Alkylmercury lyase posed a problem of mixed chemistry. At this site, charged and polar helical side chains lay beside small hydrophobic residues on strands and loops, so an antibody Fv had to cover nonpolar surface without leaving buried polar groups unpaired.

The target sequence: MELVVLAVPDCPNAPAMLQRLEQVLPGSAASVDVRVISSEEEAARYGMHGSPTLLVNGADPFAPPRAAVSVSCRIYRDAGGRAAGAPSVQQLAAALQQARPTGG

The starting Fv: VH: QVQLVQSGAEVKKPGASVKVSCKASGYTFTDYGMNWVRQATGQGLEWMGWILPKYDFTGYAQKFQGRVTMTRNTSISTAYMELSSLRSEDTAVYYCARANRFFSGEGLVYWGQGTTVTVSS VL: QSVLTQPPSVSAAPGQKVTISCSGSSSNIGSYKVSWYQQLPGTAPKLLIYDNNKRPSGIPDRFSGSKSGTSATLGITGLQTGDEADYYCGTLDDSGNEYMVFGGGTKLTVL

Folding the sequences together gives this model.
Amino acid sequence: MELVVLAVPDCPNAPAMLQRLEQVLPGSAASVDVRVISSEEEAARYGMHGSPTLLVNGADPFAPPRAAVSVSCRIYRDAGGRAAGAPSVQQLAAALQQARPTGG
Amino acid sequence: QVQLVQSGAEVKKPGASVKVSCKASGYTFTDYGMNWVRQATGQGLEWMGWILPKYDFTGYAQKFQGRVTMTRNTSISTAYMELSSLRSEDTAVYYCARANRFFSGEGLVYWGQGTTVTVSS
Amino acid sequence: QSVLTQPPSVSAAPGQKVTISCSGSSSNIGSYKVSWYQQLPGTAPKLLIYDNNKRPSGIPDRFSGSKSGTSATLGITGLQTGDEADYYCGTLDDSGNEYMVFGGGTKLTVL
């Protein structure tokens, strides 16, 4: 499983996403890579839909339909509609579980 | 052997800034997040923020947002914490501390010796 | 006031057992792993327990940790005078922003 966090420089919410990913990942099972995006061209190249974006095997599991490329701050919402700068631990766990190969 | 060695004690006046350094050795500096924690005399521990040295990403506790800046120089394996607009309440010992992963997820394993900052008029 | 509540002090005789509680909420202990730190007088904190109940290399097994619901507990058996220190719990917290929070600390006196 390949995990990449895309973020603009000085993104205040990238730390939250990284910290929550640490909570749901086994200590040695997967590495999380970070890619700094400093232009609209880079955002388009790597598929950033606002900062931060998580890619699981190259796909954004939280992308809305017809997600737009953006370098702007991204809003995530939990099951109760509460806004946050990163997905909850529960949302991340679910997204990673859905990305696992069947029978794996 | 992992070591975190901090800069020496500082005496400052209200309204000034202080910049504390934390030089790391015994590990690959860019592989781990560096945390900053402070402790006023006779008080508890207070997390201030962290930096990911490889990417210059930072996260600050809301209390310090706007007054704290965390930076690093990867060529000399050194992290920095700068606190501006100092008040007497900022008198404390300031620690750098490293987790055993990106962040504090498995606790803060290695601590610097602490840097005493005294803010008085 | 600390987000995590610890008793301000506890005491027990050498050789006895003591427990130190850490009370939080669903936004911290209920969602995240707990760590414990020992701070001997005049020294930096030292990691004592991580991942709720695991000991780093070099920490004797008379130190133990547990977590239930929104509370965590540090247990110390076979108390020694060298255990006299301040003890802090720590964990992540969702209620204010994604950052680490500590309990207010517990002073252990060995009488």

All structures and outcomes here were computed, not measured. Each trial mutated the best design so far, the incumbent. Binder residues are marked heavy or light and numbered sequentially along each chain; unmarked residues belong to the target.

## Trial 1: Both CDR3 loops

Heavy F102L + light D94F was expected to raise affinity. Heavy L102 lost the phenylalanine's contact with V32 but kept its backbone hydrogen bond to E22. Light F94 traded a salt bridge with R20 for packing against helical P15, A16 and Q19. Either mutation could have been responsible, and both were carried forward.

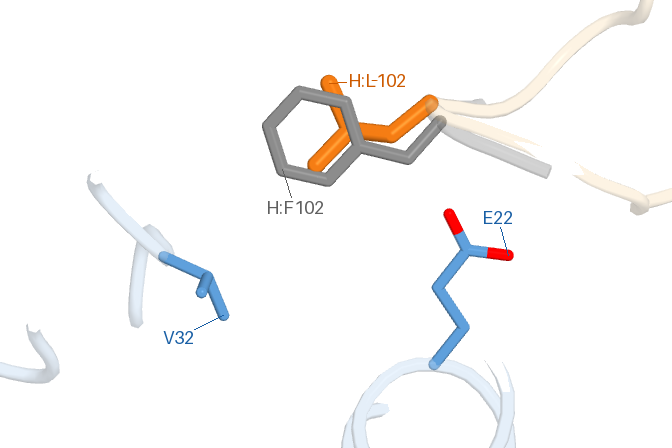
Heavy F102L beside E22 and V32, with the old side chain gray, the new one orange and target residues blue. Here and below, any dashes link polar atoms that lie close in one sampled model; only those that persist from model to model count as bonds in the text.

## Trial 2: Moving a positive charge

For heavy L102K + light K33S, predicted binding was stronger than the incumbent's. Heavy K102 kept the backbone bond to E22, and light position 33 made no steady contact before or after. Nearby, heavy F103 gained packing against E22 and V32, suggesting an indirect benefit. Both mutations stayed.

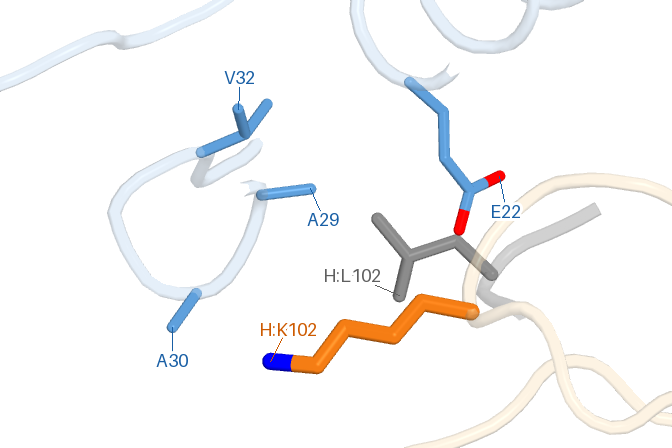
Heavy L102K with E22, A29, A30 and V32.

## Trial 3: Aspartate in CDR-L3

With light F94D, predicted affinity was gained. The restored aspartate gave up the ring's helix packing and only grazed R20, which hardly explained the result. New contacts elsewhere, including a hydrogen bond from light S31 to Q90, may have helped. This became the incumbent.

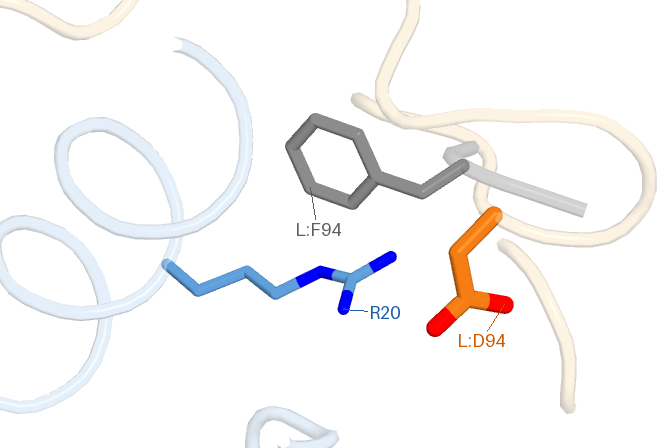
Light F94D near R20, with the old binder laid onto the new pose.

## Trial 4: Two heavy loops

Calculations indicated that heavy Y55L + G105Q + E106D strongly disfavored complex formation. Heavy L55 still touched V34, heavy Q105 hydrogen-bonded to Q19, and heavy D106 lost a glancing contact with Q23. Heavy F57 lost its packing against A7 and A14, a plausible source of the penalty. The incumbent stood.

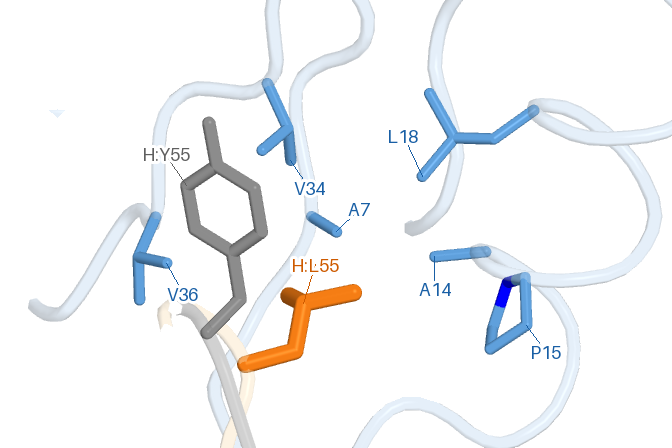
Heavy Y55L with A7, A14, V34 and nearby target residues.

## Trial 5: Facing the helix

Heavy S104Y + heavy E106Q + light E98H was expected to lower affinity and was dropped. Heavy Y104 kept its backbone bond to E22 and added packing against Q19, while heavy Q106 remained peripheral. Light H98 newly reached A16 and hydrogen-bonded to R20. These added contacts did not explain the decline.

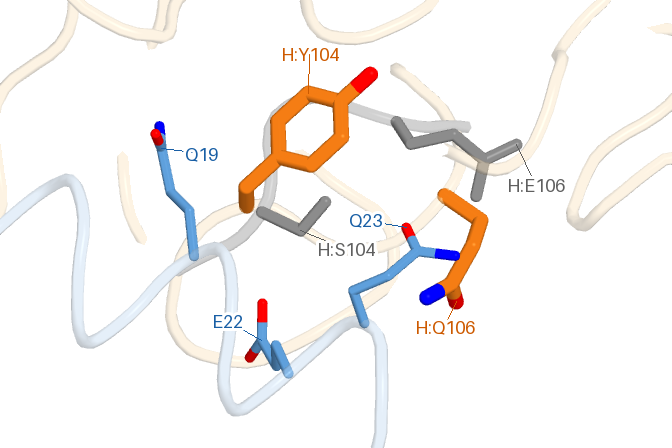
Heavy S104Y + E106Q beside Q19, E22 and Q23.

## Trial 6: Proline in CDR-H3

For heavy F103P + light S31T, predicted binding was far weaker, and no reliable pose emerged. Heavy F103 had rested against L18 and E22, and light S31 had bonded to Q90. Proline lacks both an aromatic ring and an amide hydrogen, so it may have disrupted that packing and the backbone bond to E22. Neither mutation was kept.

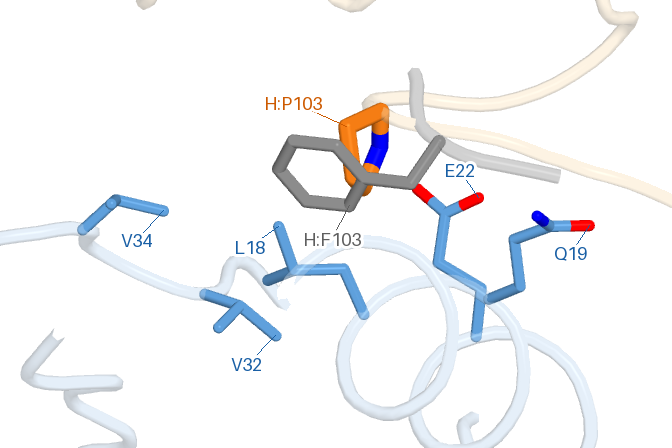
Heavy F103P laid onto the earlier pose, near L18 and E22.

## Trial 7: Leucine at heavy 102

With heavy K102L alone, much predicted affinity was lost, so lysine stayed. The backbone bond to E22 survived, and neither side chain packed against the target. Elsewhere, light S31 lost its bond to Q90 while other contacts formed, leaving the cause unclear.

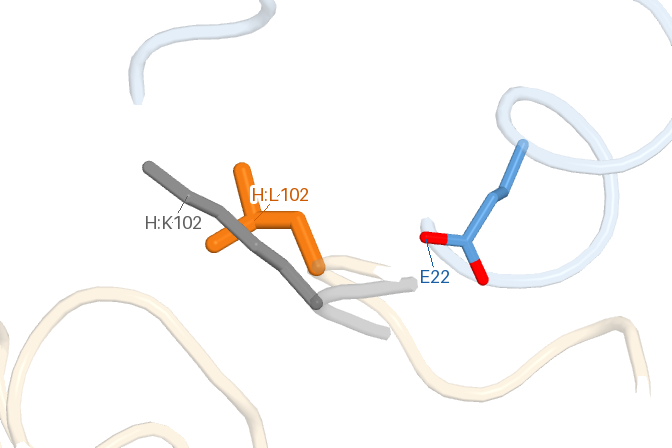
Heavy K102L next to E22.

## Trial 8: Lysine in CDR-H2

Calculations indicated that heavy W50K was roughly neutral toward complex formation. Tryptophan's packing against P15 and Q19 gave way to a lysine hydrogen bond with Q19, perhaps an even trade. The incumbent was retained.

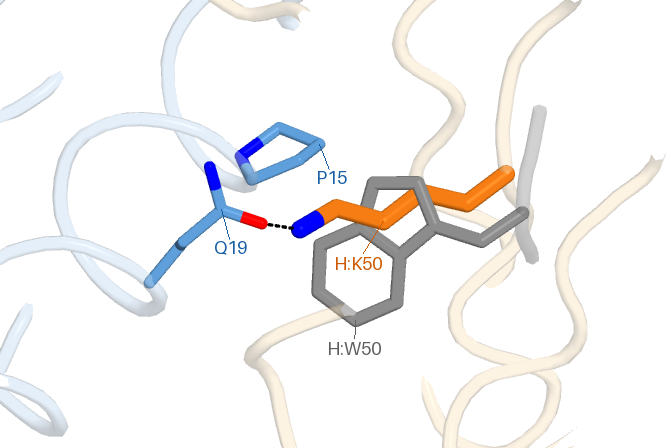
Heavy W50K beside P15 and Q19.

## Trial 9: Moving a negative charge

Heavy D56N + F103D was expected to lower affinity sharply, and the variant could not be placed with confidence. Heavy N56 removed a negative charge near D10, but heavy D103 introduced one where the ring had met L18 and E22. Lost packing and repulsion from E22 probably outweighed any relief. Both were discarded.

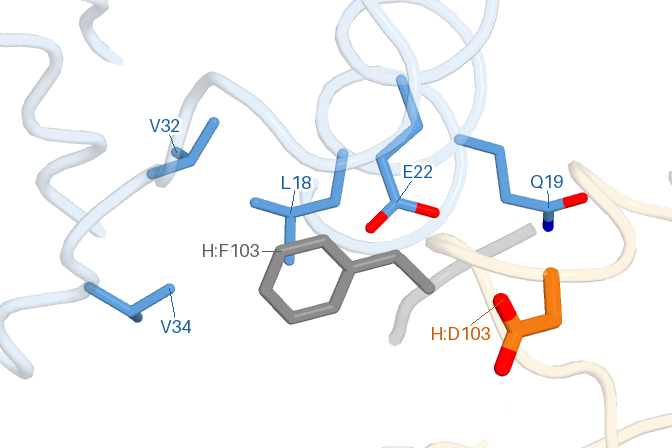
Heavy F103D laid onto the earlier pose, near L18, Q19 and E22.

## Trial 10: Three heavy positions

For heavy W50K + N100R + K102L, predicted binding was stronger, and all three were carried forward. Heavy K50 again exchanged packing for a bond to Q19, and heavy position 100 still had no steady contact. Heavy L102 kept its E22 bond and now lay against loop residues A29 and A30.

Separately, heavy W50K had been neutral and heavy K102L very costly in the predictions. Heavy R100 may have repositioned CDR-H3, but it was never tested alone.

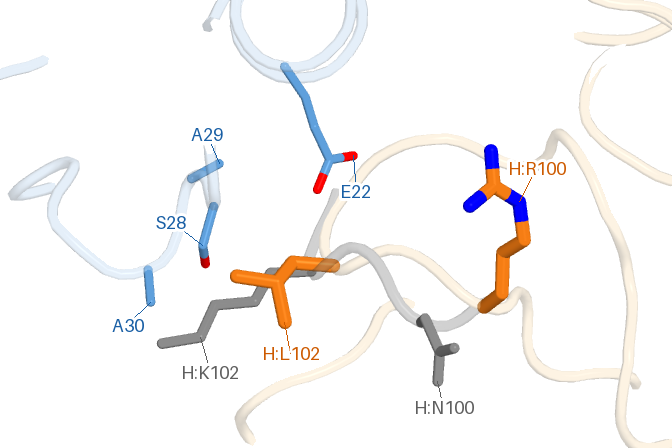
Heavy K102L + N100R with E22, S28, A29 and A30.

## Trial 11: Hydroxyls in and out

With heavy F103T + light Y99F, much predicted affinity was lost. Heavy T103 still touched L18 and hydrogen-bonded to E22, but no longer packed against E22 or A29. Light F99 kept A16 while losing hydrogen bonds to Q19 and the P12 backbone. Either loss could have mattered, and the incumbent stood.

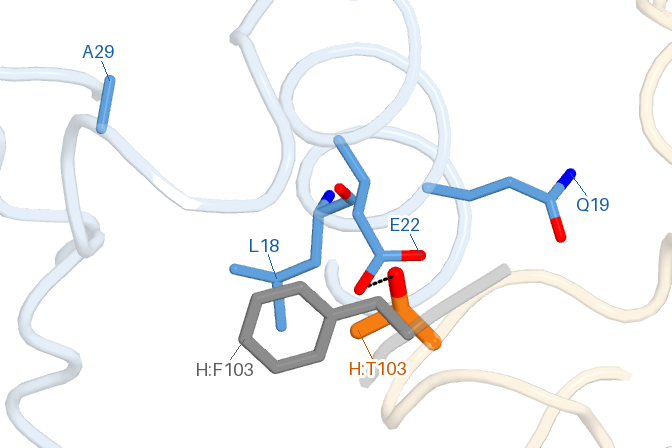
Heavy F103T among L18, Q19, E22 and A29.

## Trial 12: Neighbors in CDR-H2

Calculations indicated that heavy F57V + T58L strongly disfavored complex formation. Heavy F57 had spanned A7, A14, P15, V34 and V36, whereas valine reached only P15. Heavy position 58 merely brushed the target in either form, making the uncovered hydrophobic patch the likelier cause. Neither was adopted.

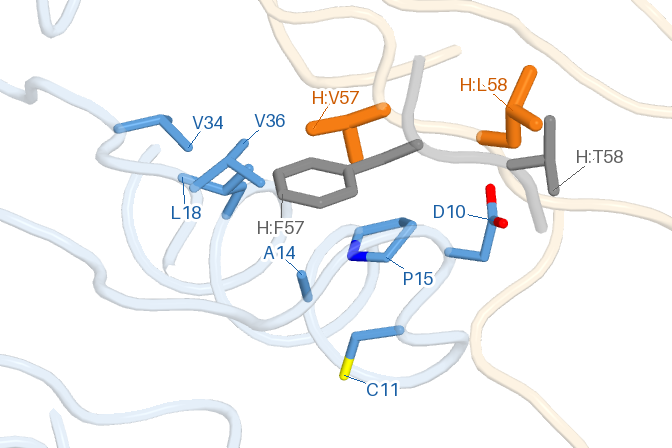
Heavy F57V + T58L with A14, P15, V34, V36 and nearby target residues.

## Trial 13: Leucine and asparagine

Heavy F103L + light D94N was expected to lower affinity greatly and was set aside. No trustworthy pose was available to explain why. Leucine may have fitted the flat ring's space poorly, and neutral asparagine could not preserve the salt bridge that light D94 made with R20 in the incumbent.

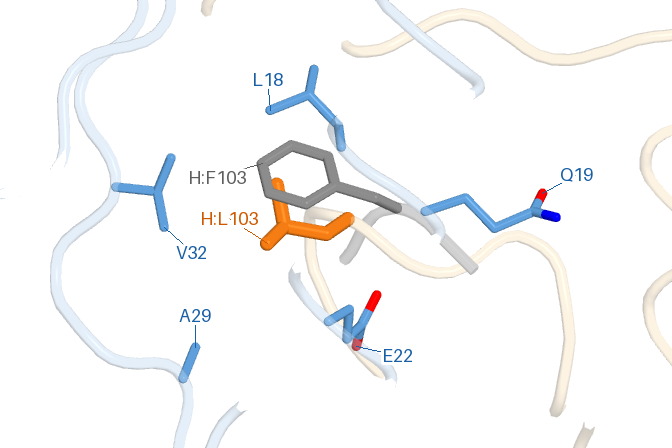
Heavy F103L near L18, E22 and A29.

## Trial 14: The CDR-L1 ring

For light Y32H, predicted binding was far weaker, so tyrosine stayed. Histidine preserved the packing against Q23 and V89 and even added a hydrogen bond to Q23. The contacts gave no clear explanation, though a smaller, more polar ring may have covered that surface less well.

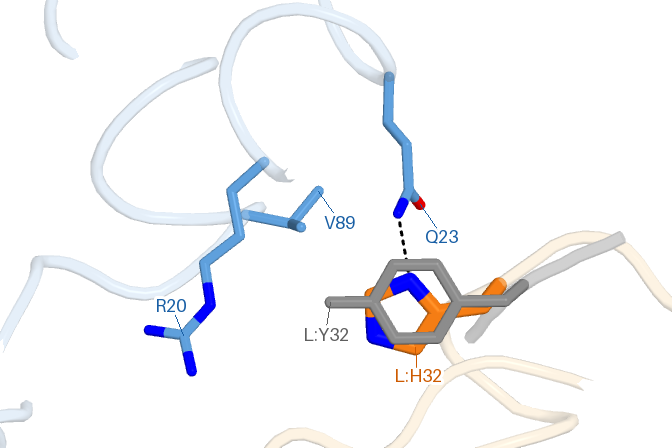
Light Y32H beside R20, Q23 and V89.

## Trial 15: Arginine and threonine

With heavy Y55R + S104T, much predicted affinity was lost, and the pose became uncertain. Arginine put a charge where tyrosine had met hydrophobic V34, while threonine's branching may have disturbed the backbone bond from heavy position 104 to E22. Both were dropped.

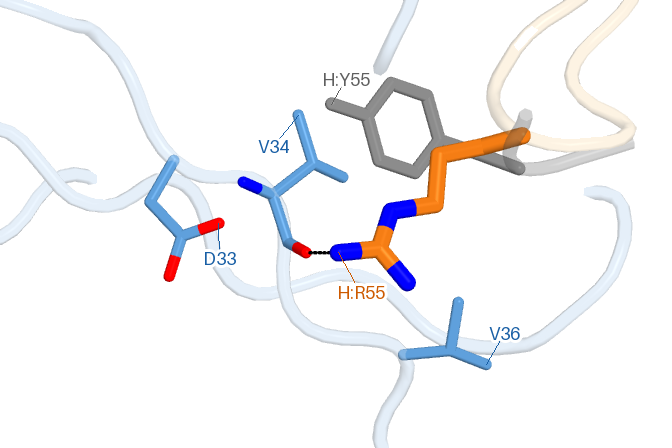
Heavy Y55R near D33, V34 and V36.

## Trial 16: Asparagine at heavy 101

Calculations indicated that heavy R101N disfavored complex formation. Arginine had lain against E22 and bonded to its backbone. Asparagine also bonded to E22, but heavy L102 and F103 lost their backbone bonds to it, suggesting that arginine helped align the loop. The incumbent remained.

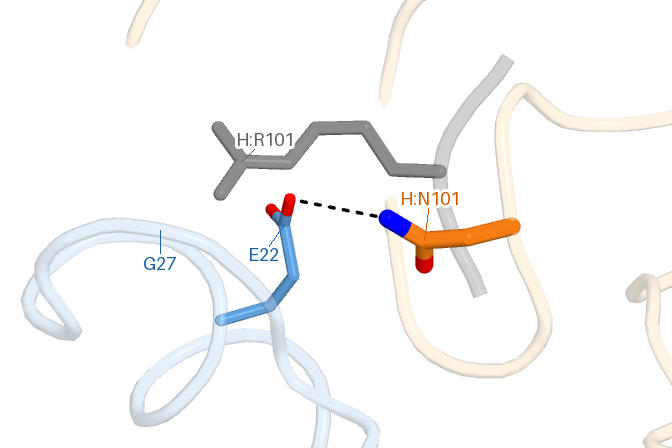
Heavy R101N with E22 and G27.

## What the target wanted

The best design came from trial 10, with predicted binding far stronger than the start's. It carried heavy W50K + N100R + F102L and light K33S.

Its sequence: VH: QVQLVQSGAEVKKPGASVKVSCKASGYTFTDYGMNWVRQATGQGLEWMGKILPKYDFTGYAQKFQGRVTMTRNTSISTAYMELSSLRSEDTAVYYCARARRLFSGEGLVYWGQGTTVTVSS VL: QSVLTQPPSVSAAPGQKVTISCSGSSSNIGSYSVSWYQQLPGTAPKLLIYDNNKRPSGIPDRFSGSKSGTSATLGITGLQTGDEADYYCGTLDDSGNEYMVFGGGTKLTVL

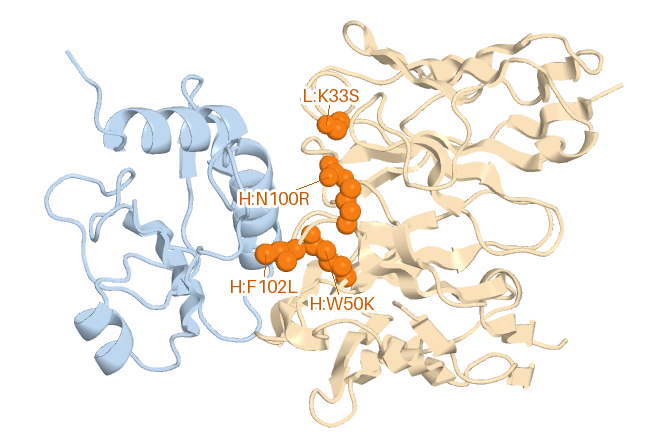
The final complex, with the target pale blue, the binder pale orange and side chains differing from the start as orange spheres.

The predictions favored aromatic rings on the nonpolar surfaces: heavy F57 across the helix and strands, heavy Y55 against V34, heavy F103 against L18 and A29, and light Y32 against Q23 and V89. Every variant replacing one of these fared far worse, although only light Y32 was changed alone.

For the polar groups, they favored a CDR-H3 backbone bonded to E22 through heavy positions 102 to 104, with arginine at heavy 101. Light D94 paired with R20, and light Y99 bonded to P12 and Q19. Heavy position 50 accepted tryptophan or lysine, while leucine at heavy 102 was favored only alongside other mutations.

The modelled results argued against shrinking those four rings, putting proline or negative charge at heavy 103, or assuming that an extra hydrogen bond would pay for disturbed packing.